Side-chain changes in a minibinder against a DUF4440 protein

Our target is a DUF4440 domain-containing protein from Bacteroidota.

Target sequence: MIRGEVWKTVRGINRHWAVTEDMDSLALLLHPDMVMVSPDSKEPIRGRKQIVESYRGYARYAQTVSLVEREPSVQLYHNNKTAVVTYLYDLVIKVPSGETQQYSGRDMYTLIFEGGRWVAVAQHYSSLP

Starting binder sequence: RELTDEEKLVAAAVPAAITGNYSVLSDEFKKQGMSPEEQVEFLRKNFGDEMFFKGLIKAFEEQ

Predicted structure:
Amino acid sequence: MIRGEVWKTVRGINRHWAVTEDMDSLALLLHPDMVMVSPDSKEPIRGRKQIVESYRGYARYAQTVSLVEREPSVQLYHNNKTAVVTYLYDLVIKVPSGETQQYSGRDMYTLIFEGGRWVAVAQHYSSLP
Amino acid sequence: RELTDEEKLVAAAVPAAITGNYSVLSDEFKKQGMSPEEQVEFLRKNFGDEMFFKGLIKAFEEQ
């Protein structure tokens, strides 16, 4: 039940940026002070606003053809108020040239239960070699 | 249809921003004979307002 709700929240985040490109709905699942660590930057992106703008930029320059999450794991801590979620992903995109490209990677989210719902407070993703 | 030189660079920049692997983009800059300064100018001109490319731009500024 609780693990299922956490996983549903993470899948919702992914659906919003990758499938529907609904940045307003995405923002509702992110904590205002969220931090994202991405493989292309030495410095984390800090704050919900900046993270949403990064996803908005992605959506301008790439069309997600498919995003498949594999081997999800949900760990609960702090009386079921903190969750750590990990999974492997396969991402297929179309770039502006029309070319299709495929990437595999791994993703980690940290979420808290706050105000009657789960919100993401941190994310780290990286490409598999 | 043949991609323009600029379109080739844009197509290489998107995967670089996603993965952090710059090799394809760096190779394309070299093929086009672009100096480090010209590379940064291209990225700033095309992507300077985009949060998605901020890490990529900074990496090339620091090369």
């Amino acid at each position: 039940m609780i693990r299922g709700e956490v996983w549903k929240t993470v899948r919702g985040i992914n659906r919003h940026w990758a499938v529907t490109e609904d940045m307003d709905s995405l923002a509702l699942l992110l904590h205002p002070d969220m931090v994202m660590v991405s493989p292309d930057s030495k410095e984390p992106i800090r704050g919900r606003k900046q993270i949403v703008e990064s996803y908005r930029g992605y959506a301008r320059y790439a069309q997600t053809v498919s995003l498949v999450e594999r081997e999800p794991s949900v760990q609960l801590y702090h009386n079921n108020k903190t969750a750590v979620v990990t999974y492997l992903y396969d991402l297929v995109i179309k770039v502006p040239s029309g070319e299709t490209q495929q990437y595999s990677g791994r993703d980690m989210y940290t979420l808290i239960f706050e105000g009657g719902r789960w919100v993401a407070v941190a994310q780290h993703y990286s490409s598999l070699p | 249809r043949e991609l323009t030189d600029e379109e080739k660079l844009v197509a290489a920049a998107v995967p670089a921003a996603i993965t952090g692997n710059y090799s394809v983009l760096s190779d394309e800059f070299k093929k086009q004979g672009m100096s480090p300064e010209e590379q940064v100018e291209f990225l700033r001109k095309n992507f300077g307002d985009e949060m998605f490319f901020k890490g990529l731009i900074k990496a090339f500024e620091e090369q």

All structures and binding effects here are computed, and it would take experiments to confirm them.

We begin with F53→Y, in the binder's fourth helix, and the mutant is predicted to bind far more weakly. The phenylalanine rests against target Y61, whereas with tyrosine the binder has no reliable placement. Only a hydroxyl is added, so this spot may have little tolerance for a polar group.

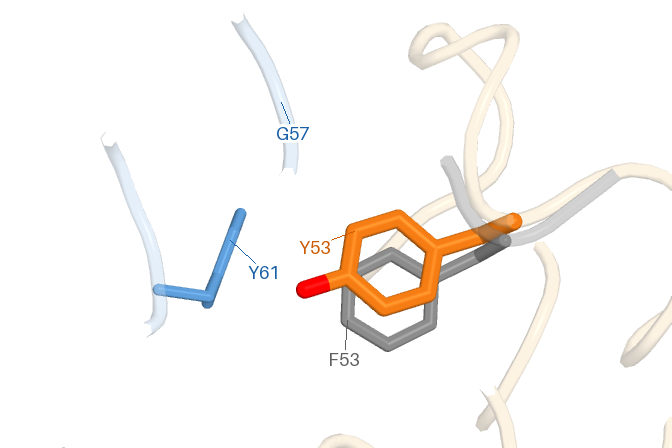
F53→Y laid onto the earlier pose, with the old side chain gray, the new one orange, and target G57 and Y61 blue. Here and below, any dashes link polar atoms that lie close in one sampled model; the text counts only contacts that most of the models share.

Next comes G20→D, in a binder loop, and the modelled interaction gets much weaker. The glycine just grazes target P39 and D40, and with aspartate no convincing complex forms. A side chain may crowd this turn or strain its backbone.

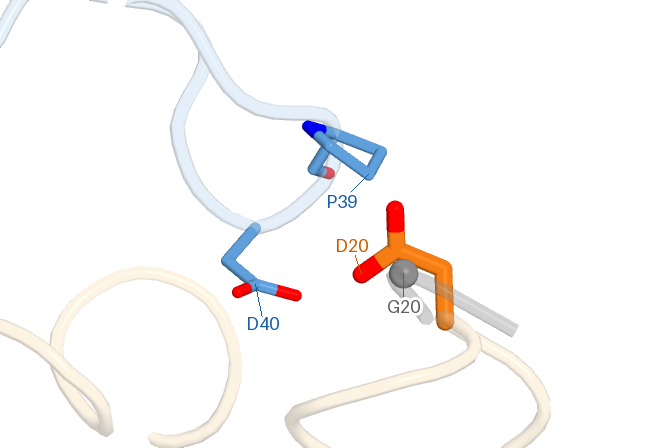
G20→D beside target P39 and D40.

At the same position, G20→N gives a far poorer predicted binder. Glycine's light touch on target P39 and D40 again gives way to an uncertain placement. Asparagine is neutral, so charge repulsion cannot explain both results, and glycine's small size or flexibility probably matters.

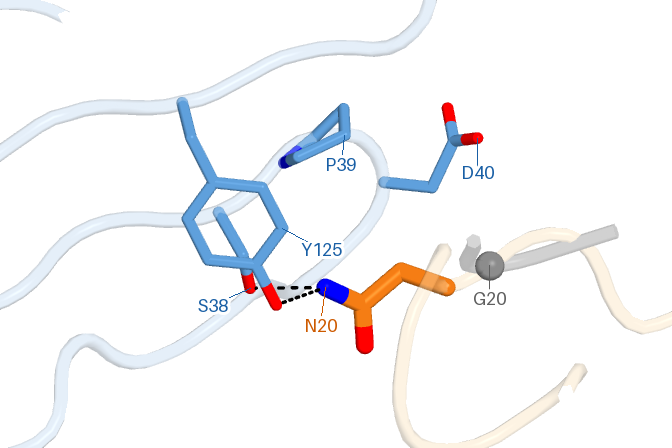
G20→N with target S38, P39, D40 and Y125.

Y22→F, in the second helix, outperforms the starting design in silico. Tyrosine hydrogen-bonds to the backbone of target D40, while phenylalanine packs against that residue. Elsewhere, binder P15 loses contact with target Q101. Perhaps the hydrogen bond does not repay the cost of stripping water from the hydroxyl. We carry F22 forward.

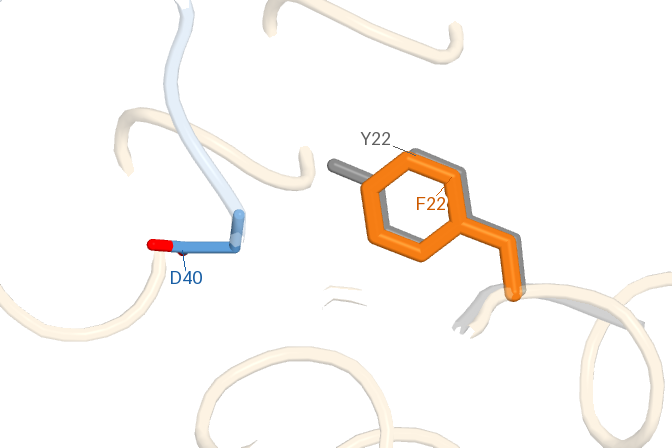
Y22→F next to target D40.

With E50→N, in the loop before the fourth helix, the modelled interaction becomes much weaker. Glutamate forms a salt bridge with target R60 and leans on target Y61, and the mutant finds no dependable position. In these surroundings, asparagine apparently cannot make up for those contacts.

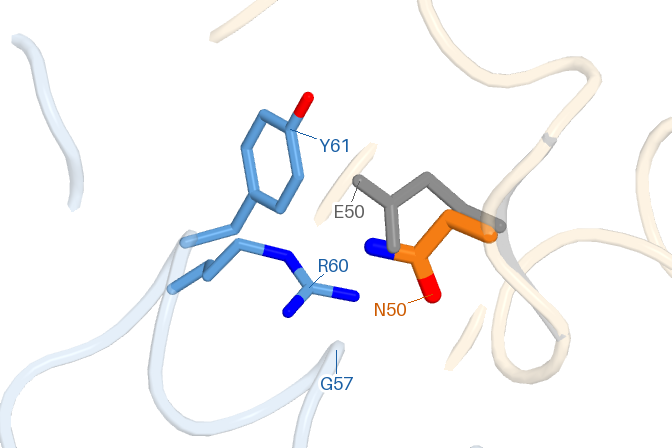
E50→N overlaid on the earlier pose, with target G57, R60 and Y61.

F53→E underperforms heavily in silico. The ring that lies against target Y61 becomes a carboxylate, and the binder's placement turns uncertain. Together with the tyrosine result, this suggests that binder position 53 needs a nonpolar side chain.

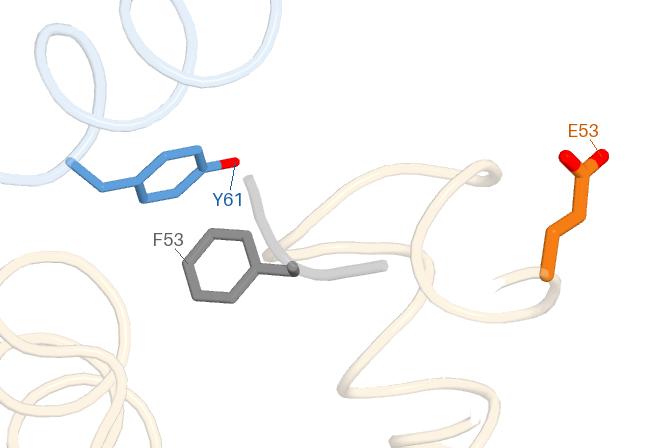
F53→E overlaid on the earlier pose, beside target Y61.

In the first helix, V14→A is predicted to bind far more weakly. Valine makes a hydrophobic contact with target V95, and with alanine there is no well-defined complex. A lone methyl group probably leaves a gap.

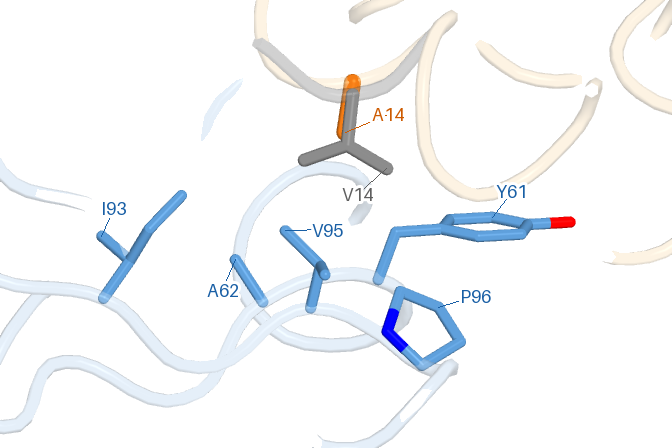
V14→A on the earlier pose, among target Y61, A62, I93, V95 and P96.

A turn earlier in that helix, A11→I makes a much poorer predicted binder. Alanine only brushes target V95, S97 and Q101, and the isoleucine mutant cannot be placed with confidence. A light contact need not mean spare room, and the branched side chain may be too bulky.

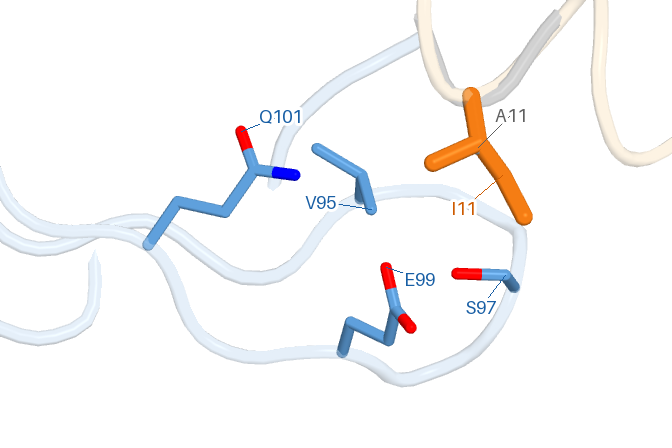
A11→I on the earlier pose, facing target V95, S97, E99 and Q101.

P15→K, also in the first helix, is predicted to bind more tightly. Lysine packs against target Y103 as proline does, so the differences lie elsewhere. Binder R1 gains a hydrogen bond to the backbone of target S97, binder E7 packs against that serine, and the backbone of binder A11 hydrogen-bonds to target Q101. Binder I18 loses contact with target Y58. Proline disrupts helical hydrogen bonding, so replacing it may let the helix settle better. K15 joins F22 in the best design so far.

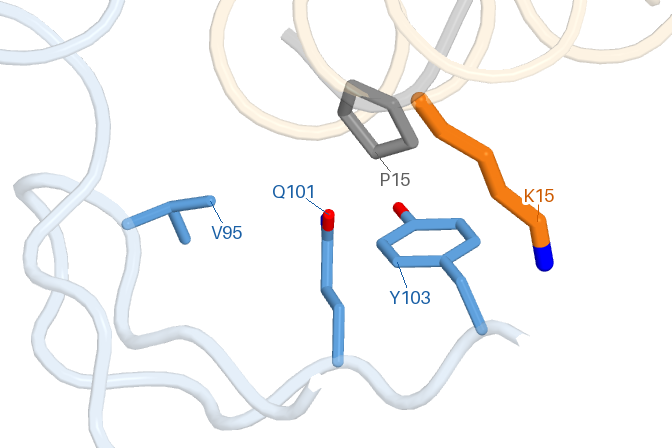
P15→K with target V95, Q101 and Y103.

With G55→D, in the fourth helix, the modelled interaction gets weaker. Glycine scarcely reaches target D40 and S41, while aspartate packs against S41 and hydrogen-bonds to it. These added contacts do not explain the loss, though a negative charge near target D40 might.

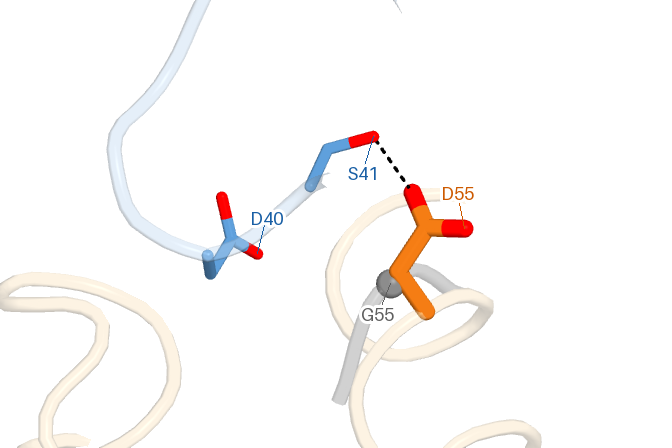
G55→D beside target D40 and S41.

Now we pair changes in the third helix and the following loop, F47→L/N50 replacing E50, written F47→L/E50→N, and get a better predicted binder. Leucine keeps the contact with target Y61. Asparagine gives up glutamate's contacts with target R60 and Y61, instead packing against target G57 and hydrogen-bonding to its backbone. Binder V10 also gains contact with target Y61, while binder F52 loses target S54.

Recall that E50→N alone fares badly. The smaller leucine may let the loop reposition, but binder K15 is also new since then, and leucine is untested alone, so neither change gets sole credit. We keep both.

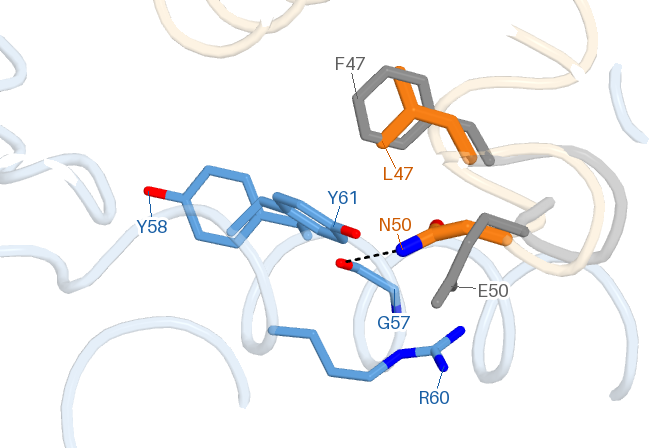
F47→L/E50→N with target G57, Y58, R60 and Y61.

V14→M/F22→W, spanning the first two helices, greatly underperforms the best design so far in silico. Valine sits against target V95 and phenylalanine against target D40, and with both enlarged no credible complex emerges. Crowding is plausible, but we cannot say at which site.

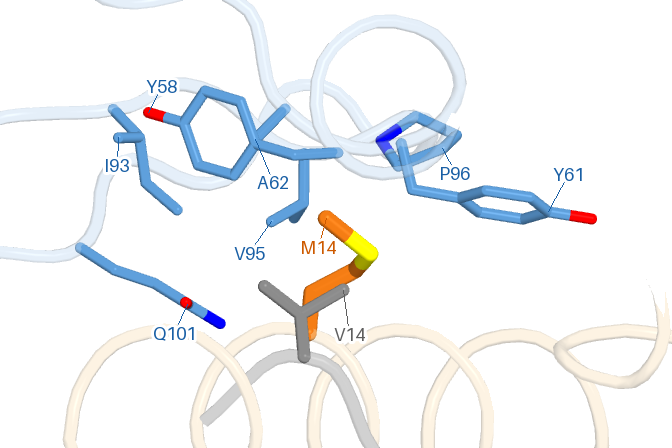
V14→M, from the double mutant laid onto the earlier pose, with target residues including Y61, I93 and V95.

The loop change D49→Y is predicted to bind much more weakly. Aspartate has only a glancing contact with target R60, and tyrosine leaves the binder without a settled position. So slight a contact hardly explains this, though a large ring might disturb the loop.

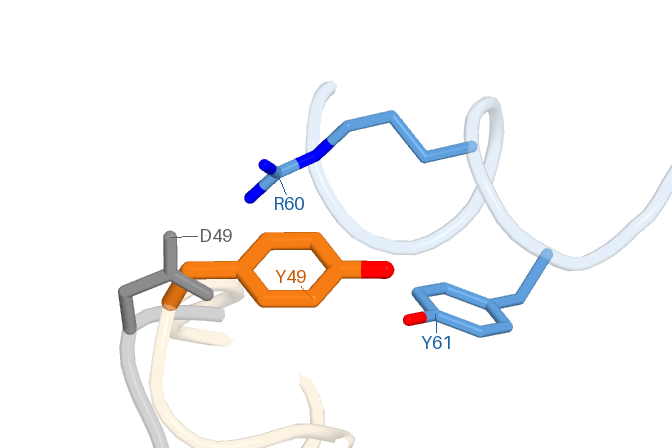
D49→Y on the earlier pose, near target R60 and Y61.

For A17→Y/N50→Y, the modelled interaction is far weaker. Alanine, in the first helix, skims target P39, D40 and Y125, while the loop asparagine hydrogen-bonds to the backbone of target G57. With two tyrosines the placement is unreliable, and either ring could be responsible.

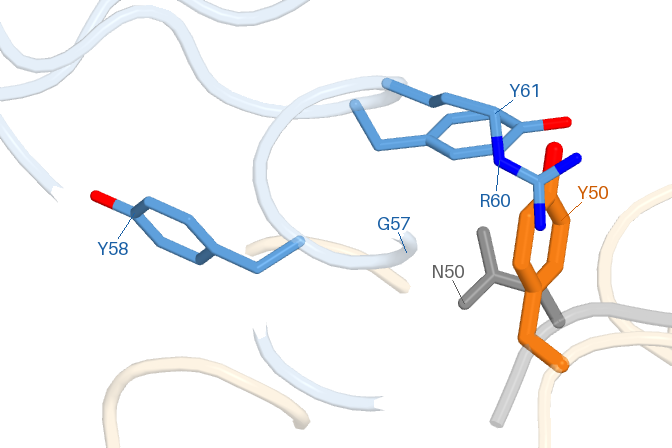
N50→Y, from the double mutant laid onto the earlier pose, with target G57, Y58, R60 and Y61.

Taken alone, N50→Y is also a far poorer predicted binder. Asparagine's close fit against target G57 gives way to no clear arrangement, perhaps because the ring cannot sit so near the target's helix. This change is enough to account for the previous result, leaving the effect of A17→Y unknown.

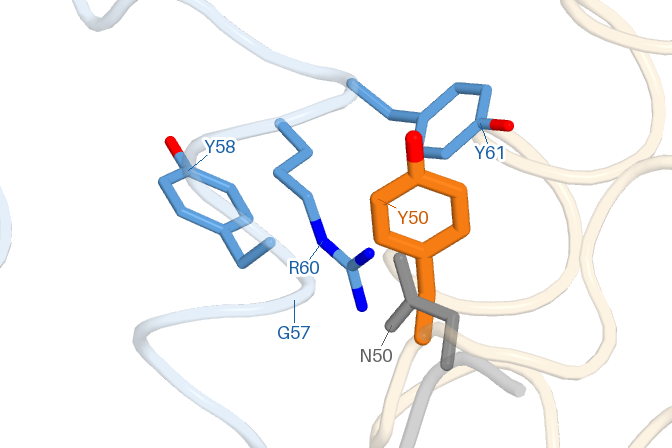
N50→Y on the earlier pose, with target G57, Y58, R60 and Y61.

We return to G55→D, now alongside binder L47 and N50, and it again underperforms in silico. Where glycine hardly meets target D40 and S41, aspartate once more packs and hydrogen-bonds with S41, and binder D49 gains a salt bridge to target R60. The cost of partly burying a charge at position 55 may outweigh these gains.

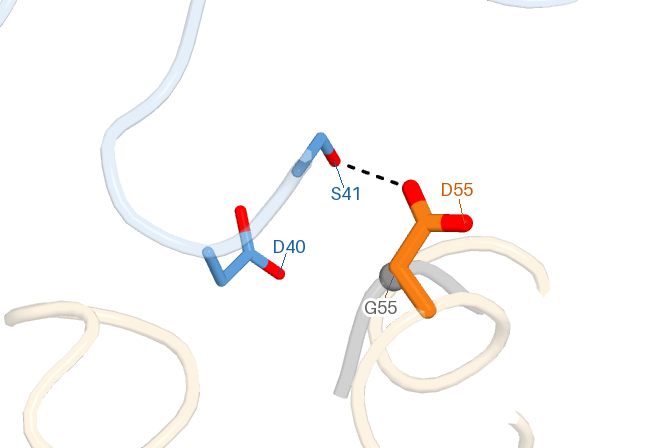
G55→D with target D40 and S41.

V10→R/K15→F, both in the first helix, is predicted to bind far more weakly. Valine nestles against target Y61 and P96, and lysine lies against target Y103, but the mutant has no trustworthy placement. Arginine may suit valine's nonpolar site poorly, although we cannot separate the two changes.

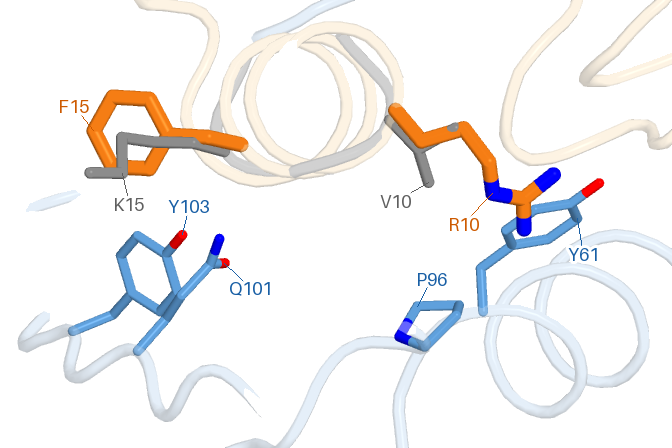
V10→R/K15→F on the earlier pose, with target Y61, P96, Q101 and Y103.

F22→V/D49→E leaves predicted binding about the same. Phenylalanine's packing on target D40 and aspartate's faint contact with target R60 both go, and neither replacement touches the target consistently. Those contacts may be dispensable, unless the changes offset each other. We keep F22 and D49.

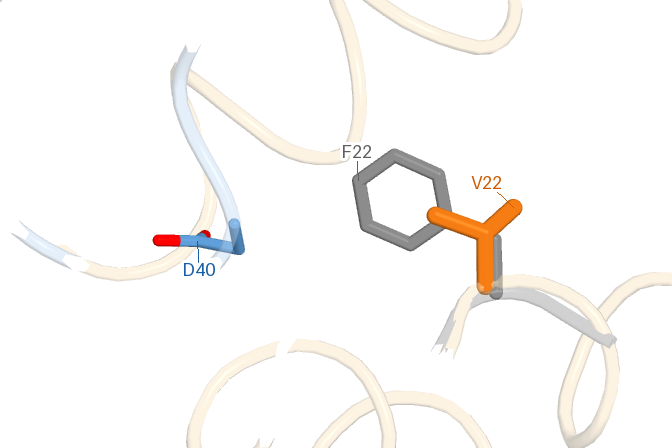
F22→V, from the double mutant, near target D40.

The best design overall carries P15→K/Y22→F/F47→L/E50→N. It is a far better predicted binder than the starting design, and its interface is modelled with confidence.

Final binder sequence: RELTDEEKLVAAAVKAAITGNFSVLSDEFKKQGMSPEEQVEFLRKNLGDNMFFKGLIKAFEEQ

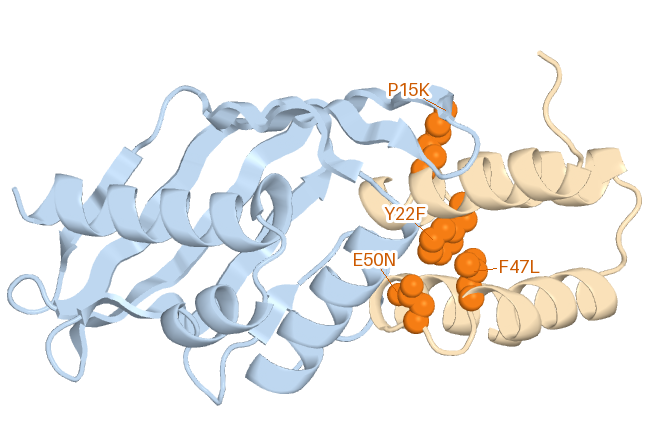
The final complex, with the target pale blue, the binder pale orange, and side chains that differ from the start as orange spheres.

So what does this target want? The predictions favor nonpolar side chains around target Y61, supplied by binder V10, L47 and F53. Nearby, binder M51 covers target Q50, E53 and S54, and binder F52 covers target G57 and Y58. Asparagine at binder position 50 can hydrogen-bond to the backbone of target G57, but it is favored only in the design that also has L47 and K15.

Along the binder's first helix, they favor a small alanine at 11 beside target Q101, valine at 14 against target V95, and lysine over proline at 15, which joins binder I18 and T19 on target Y103. Near target D40, they favor glycine at binder positions 20 and 55, and phenylalanine over tyrosine at 22, where a ring may not be essential.

In the binder, the predictions argue against polar groups at 53, shrinking 14, extra bulk at 11, tyrosine at 49 or 50, and aspartate at 55, even though that aspartate adds a hydrogen bond.